Side-chain replacements in a minibinder against precorrin-2 dehydrogenase

The target is precorrin-2 dehydrogenase from Selenomonadaceae.

Target sequence: MLYPLNVDLTGQLVIVIGGGRVAERKVVGILATCTDVDVRVIAPAVTEPLRMLADSEQIDWQEGCYTKGILEGAFLVYAATDSPAVNAEVALEANERGILVNVIDDPRASSFQIPSTVRRGEFMLTVSTNGGSPALSRAIRMELEHLYPHSFGEWLECVARLRTELRAQLPNDEQRTEFWRMALRPHILSMVRDGELEKAEVELRNAALDIGAKSSNGSG

Starting binder: MTKEEYDKRLAALEKEDAELKAEYQELTDSPDKSAANELRAKELAQIIIRTGREIIALMREYWESQ

The predicted pose of the binder on its target:
Amino acid sequence: MLYPLNVDLTGQLVIVIGGGRVAERKVVGILATCTDVDVRVIAPAVTEPLRMLADSEQIDWQEGCYTKGILEGAFLVYAATDSPAVNAEVALEANERGILVNVIDDPRASSFQIPSTVRRGEFMLTVSTNGGSPALSRAIRMELEHLYPHSFGEWLECVARLRTELRAQLPNDEQRTEFWRMALRPHILSMVRDGELEKAEVELRNAALDIGAKSSNGSG
Amino acid sequence: MTKEEYDKRLAALEKEDAELKAEYQELTDSPDKSAANELRAKELAQIIIRTGREIIALMREYWESQ
């Protein structure tokens, strides 16, 4: 059973063993989500996109085959060659060193997996079936992208900010529960989906003040 | 920059990023290795990385100036 983690790659070394399309997609994904990460690719040949990234010094391409010892210092490792035997050797070294490894098409040999992901700024949703159905994960991810458009990232930040600003007015569990109930009303979420975030914020602020006022008047 | 300008720019970049990644995934899943497909894959990889870094830089610039 997989344990879900969100990992910060800032300042870390990621080693990718392999230079094909799978390796390329892993590298592009990493570089698109983190600016301060060292990516090293070990392969005798690489795709044109990977060659471009090496030429522009966005990755460190070391031309050659995997040899034991090359994983030293890595935070994460991808075993993405077309040779299952090489991938197994990579996984063995990673495990010996306590390095998290993803082996292409081999979840049993992998110690981490990348789920289907939806991002909206700081707001992130992931879908995992523990490798049971990639097609189901993709379908649900597409549904979630529709259900949570980009305005939800802005809304999450707004609600988190409001919760912090209004903490003193909502000191007990009942009031905080009511605040979230109001924030999740279909009317509010409809405004968020339509991009009417200012109106949604005003309504939520007024609701929070009413919740605080009612409790102050009623419970003392 | 204003919060309104920041939110608008971030949403536009995130929308562009999603569309680029969808095309890139489809293209790189294809067994078609034609020169046209290889060129497009190279372009998309470049644009996806740049767009992702623009998102990071925009977020950093805005929040560090607050």
């Amino acid at each position: 059973m997989l344990y879900p983690l969100n990992v910060d790659l800032t300042g870390q070394l990621v080693i990718v063993i392999g230079g094909g399309r799978v390796a390329e997609r892993k590298v592009v994904g990493i570089l698109a989500t983190c600016t301060d990460v060292d990516v090293r690719v070990i392969a005798p040949a690489v795709t044109e996109p990977l060659r471009m990234l090496a030429d522009s010094e966005q990755i460190d391409w070391q031309e050659g085959c995997y040899t034991k010892g090359i994983l030293e210092g890595a935070f994460l490792v991808y075993a993405a060659t077309d040779s299952p035997a090489v991938n197994a050797e990579v996984a063995l070294e990673a495990n010996e060193r306590g390095i998290l490894v993803n082996v292409i098409d081999d979840p049993r040999a992998s110690s981490f997996q990348i789920p289907s992901t939806v991002r909206r700024g700081e707001f992130m949703l992931t879908v995992s079936t523990n490798g049971g159905s990639p097609a189901l994960s993709r379908a649900i991810r597409m549904e979630l992208e529709h259900l949570y458009p980009h305005s939800f990232g802005e809304w999450l930040e707004c609600v988190a900010r409001l919760r912090t600003e209004l903490r003193a007015q909502l000191p007990n569990d009942e009031q905080r529960t009511e605040f979230w109930r109001m924030a999740l009303r279909p009317h509010i979420l409809s405004m968020v989906r339509d991009g009417e975030l200012e109106k949604a914020e005003v309504e939520l602020r007024n609701a929070a003040l009413d919740i605080g006022a009612k409790s102050s008047n009623g419970s003392g | 920059m204003t919060k309104e300008e920041y939110d608008k720019r971030l949403a536009a970049l995130e929308k562009e990023d999603a569309e680029l990644k969808a095309e890139y995934q489809e293209l790189t899943d294809s067994p078609d290795k034609s020169a046209a497909n290889e060129l497009r894959a190279k372009e998309l990889a470049q644009i996806i990385i740049r767009t992702g870094r623009e998102i990071i830089a925009l977020m950093r610039e805005y929040w560090e100036s607050q």

All structures and effects on binding described here are computed predictions, not measurements.

(1) E14I+K42Y+R53H comes out far behind the starting binder, the initial template, in the prediction. In the template, E14 hydrogen-bonds to the backbone of target G121, K42 rests on target P49 and M52, and R53 hydrogen-bonds to target Q58. The variant cannot be placed reliably on the target, so its contacts offer no explanation, and no single replacement can be blamed.

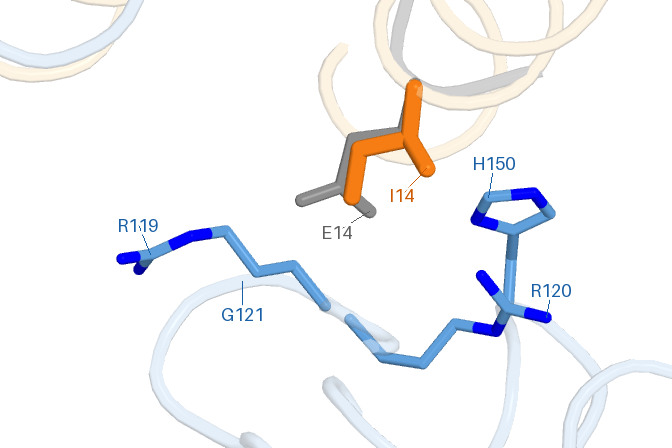
E14I laid onto the template's pose near target R120, G121 and H150, with the old side chain gray, the new one orange and target residues blue. These views use one predicted model apiece and draw its polar contacts as dashes; the text goes by what most predictions agree on, which may be fewer bonds.

(2) L27V+R53H+I56P is predicted to bind far more tightly and becomes the template. On the binder's second helix, H53 exchanges the arginine's contacts with target T35 and Q58 for a hydrogen bond to the L31 backbone and packing against A32. Binder position 56 moves from target T33, C34 and T35 to G121, while position 27 has no lasting contact before or after. The whole binder shifts: its Y6 gains a hydrogen bond to target E154, and its E14 leaves target R120 and G121. Proline can bend a helix and may encourage this new seating, but its contribution is not isolated.

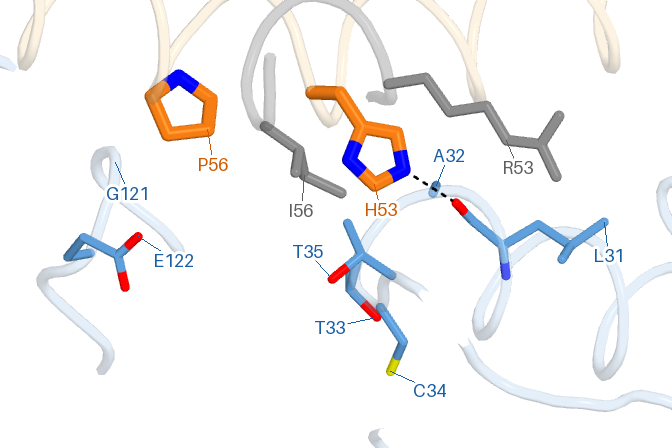
R53H and I56P with target L31 to T35, G121 and E122.

(3) Y24H+A45M+E64D is predicted to be strongly deleterious. In the template, Y24 on the first helix hydrogen-bonds to target E24 and lies against R25 and V28. Binder A45 only grazes target V28 and P49, as binder E64 does target R161. Histidine may be too short to replace tyrosine, or methionine too bulky at position 45, but the variant yields no dependable arrangement in which to check either idea.

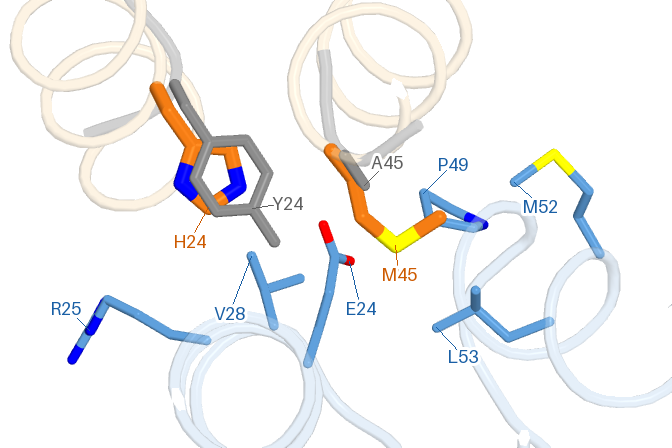
Y24H and A45M with target E24, R25, V28 and P49.

(4) Y24F alone is predicted to weaken binding greatly. The ring still meets target E24 and V28, but without the hydroxyl it cannot hydrogen-bond to E24. The backbone of binder T28 also loses its hydrogen bond to target R25. The hydroxyl therefore appears to anchor this part of the first helix.

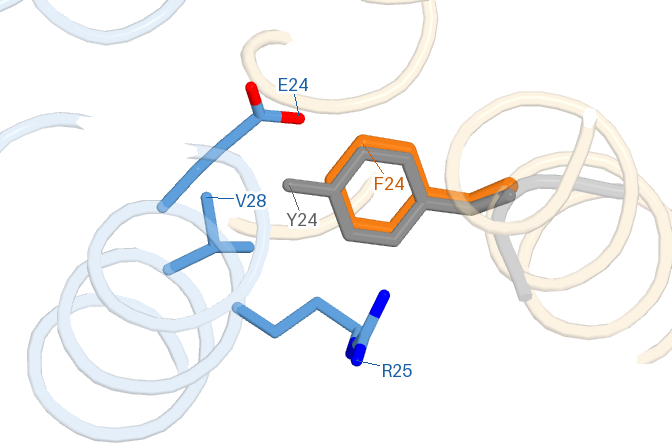
Y24F with target E24, R25 and V28.

(5) With Y24L, the variant is expected to be a much weaker binder. Leucine holds none of the tyrosine's contacts, and the loss spreads: binder T28 lets go of target R21 and of its backbone bond to R25, and binder D29 loses its salt bridge to R25. Hydrophobic character alone, whether aromatic or aliphatic, seems insufficient here.

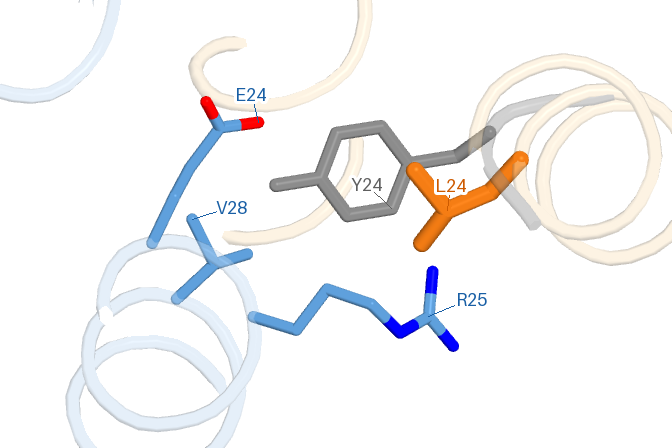
Y24L with target E24, R25 and V28.

(6) H53N comes out behind in the prediction. Asparagine preserves the hydrogen bond to the backbone of target L31 but leans on T35 instead of A32, and the backbone bond from binder T28 to target R25 again disappears. The histidine ring probably supplies a fit that hydrogen bonding alone does not.

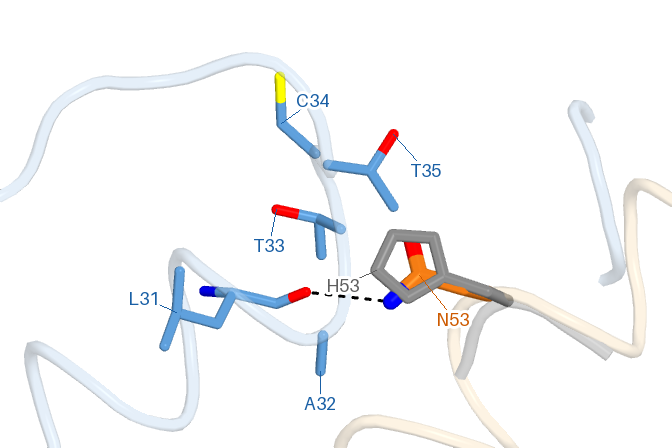
H53N with target L31 to T35.

(7) D7E is predicted to be neutral and is not retained. Binder D7 lies near the like charge of target E154, whereas the longer glutamate has no persistent partner. Any repulsion relieved is apparently minor.

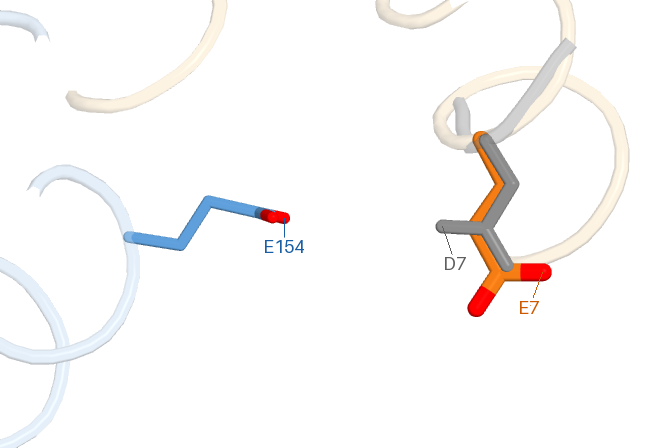
D7E with target E154.

(8) E14I+K42Y is predicted to strengthen binding, and the variant becomes the template. Binder I14 keeps the glutamate's packing on target H150 without its hydrogen bond. Binder Y42 extends the lysine's contact with target P49 and M52 to L53, a nonpolar patch that plausibly suits an aromatic ring. Binder A45 now meets target V28 and binder Q46 hydrogen-bonds to target Q58, although the first helix loses some packing on R25 and V28. Both replacements also occur in variant 1, which differs from this one only in lacking L27V+I56P, so their value seems to depend on the shifted pose.

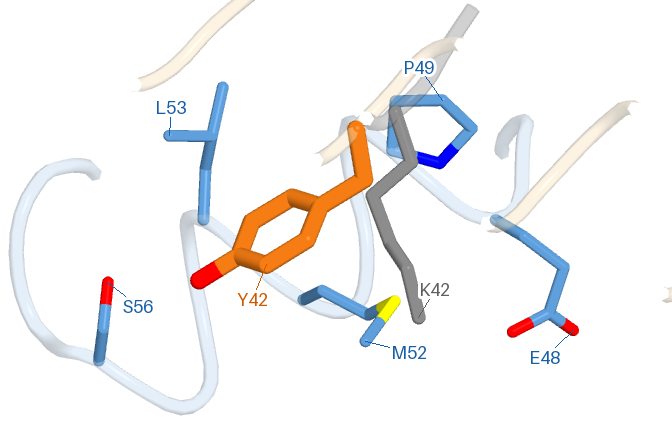
K42Y with target E48, P49, M52, L53 and S56.

(9) W63Y leaves predicted binding about unchanged, and the template stands. Near the end of the second helix, tyrosine covers target E154, E157 and C158 as tryptophan does, and the backbone hydrogen bond to target R161 persists. Contact with target L197 is lost and appears dispensable.

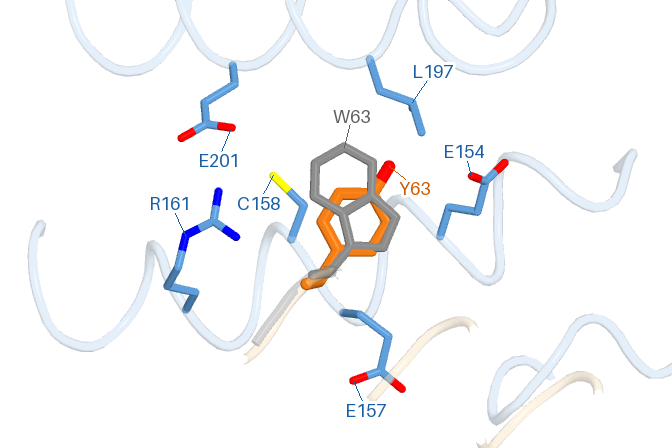
W63Y with target E154, E157, C158, R161 and L197.

(10) V27Q+T28Y+I49W is predicted to bind far more weakly. In the template, V27 just brushes target R21, T28 rests on R21 and hydrogen-bonds to target R25, and I49 fits against target L31 and A32. No trustworthy complex emerges for the variant. Large rings at positions 28 and 49 could crowd these sites, but the effects cannot be separated.

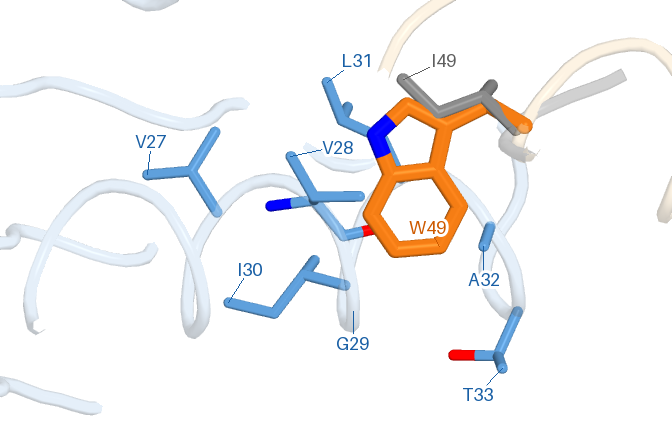
I49W laid onto the template's pose beside target V27 to T33.

(11) L39H+Y42Q+R60K comes out level in the prediction and is not carried forward. Binder H39 gives up the leucine's contact with target M52. Binder Q42 keeps target P49 and M52 and trades L53 for E48, while binder I49 picks up L53. Binder K60 preserves the arginine's salt bridges to target E122 and E157. Either positive side chain seems to serve at 60, and in this combination a ring at 42 is not essential.

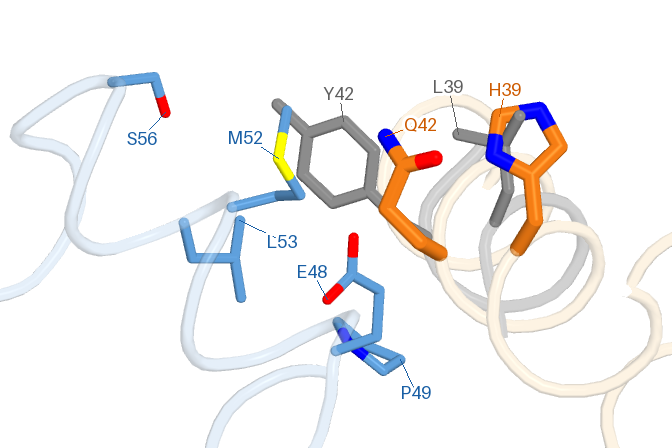
Y42Q and L39H with target E48, P49, M52 and L53.

(12) For M59V+W63F, the predicted effect is neutral, leaving the template in place. Binder M59 lies across target H150, G153 and E154, whereas the shorter valine touches E154 and E157. Binder F63 behaves like the earlier tyrosine, keeping the tryptophan's contacts except target L197. This target helix appears to accept nonpolar side chains of several sizes.

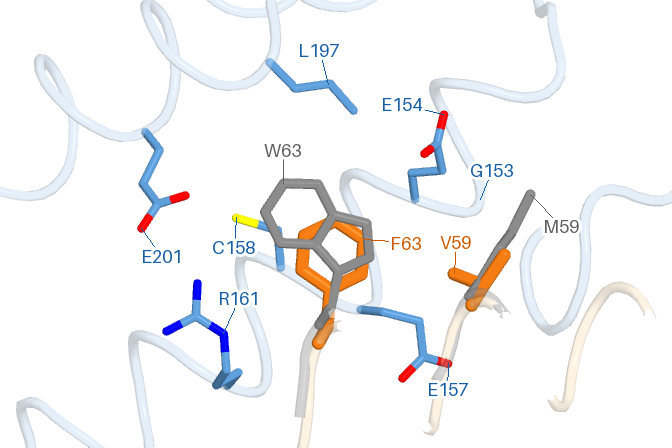
W63F and M59V with target G153, E154, E157, C158 and L197.

(13) E64A is predicted neither to strengthen nor to weaken binding and is set aside. Both side chains only skim target R161. Binder R60 loses its salt bridge to target E157, which suggests that this ion pair is not critical.

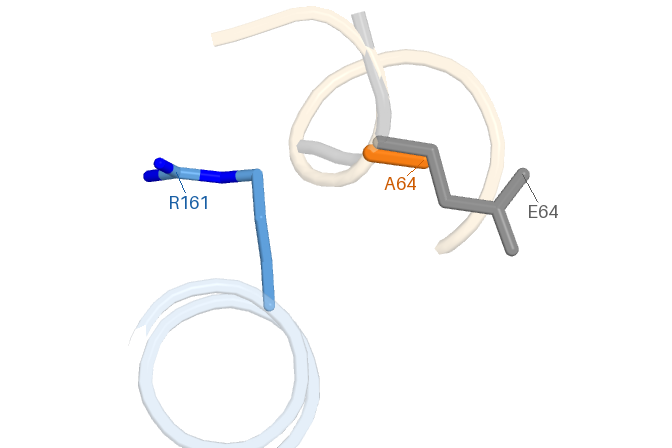
E64A with target R161.

(14) E19D+W63Y+E64A is expected to bind about as well as the template, which is kept. Binder position 19 has no stable target contact in either form. The other replacements repeat losses seen separately, of packing on target L197 and of the bridge from binder R60 to target E157, with no evident cumulative cost.

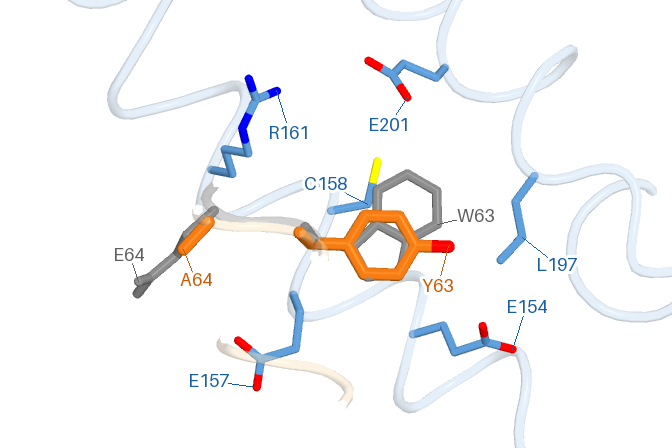
W63Y and E64A with target E154, E157, C158, R161 and L197.

(15) L20A comes out ahead in the prediction and becomes the template. Neither leucine nor alanine at this first-helix position makes lasting contact with the target, so the contacts do not explain the gain. An indirect effect on how the binder's helices settle together is possible.

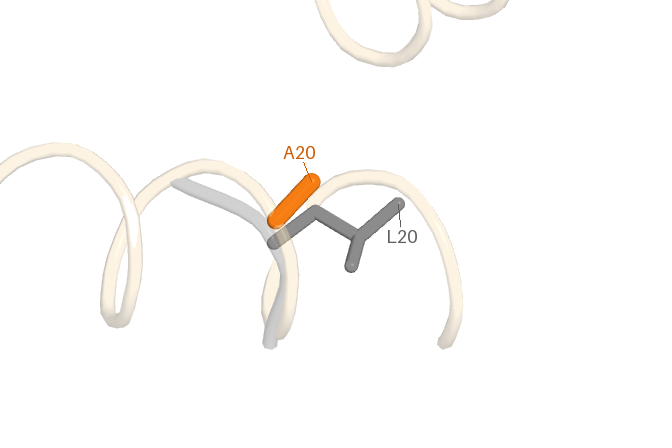
L20A, with no target residue near enough to be drawn.

The best design overall is variant 15, which carries E14I+L20A+L27V+K42Y+R53H+I56P and is predicted to bind far more tightly than the starting binder, through a confidently modelled interface.

Final binder: MTKEEYDKRLAALIKEDAEAKAEYQEVTDSPDKSAANELRAYELAQIIIRTGHEIPALMREYWESQ

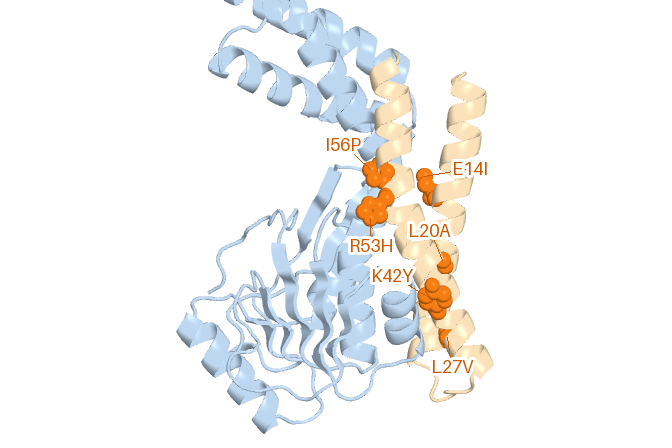
The final complex, with the target pale blue, the binder pale orange and side chains that differ from the start as orange spheres.

Against this target, the predictions favor a binder that combines well-placed polar anchors with nonpolar packing. The clearest preferences are tyrosine at binder position 24, hydrogen-bonded to target E24, and histidine over asparagine at 53, against target L31 and A32. Binder T28, D29 and E38 complement target R21 and R25 with a hydroxyl and negative charges, while compact nonpolar residues at 45, 48 and 49 cover target V28 and L31. Binder P56 against target G121, I14 against H150 and Y42 on the patch around M52 are favored as parts of combinations, and alanine is preferred to leucine at 20.

The end of the second helix is more permissive: the predictions accept methionine or valine at 59, either arginine or lysine at 60 facing target E122, and tryptophan, tyrosine or phenylalanine at 63. They argue against removing the hydroxyl at 24 and, less certainly because those replacements come in groups, against adding bulk at 28, 45 or 49.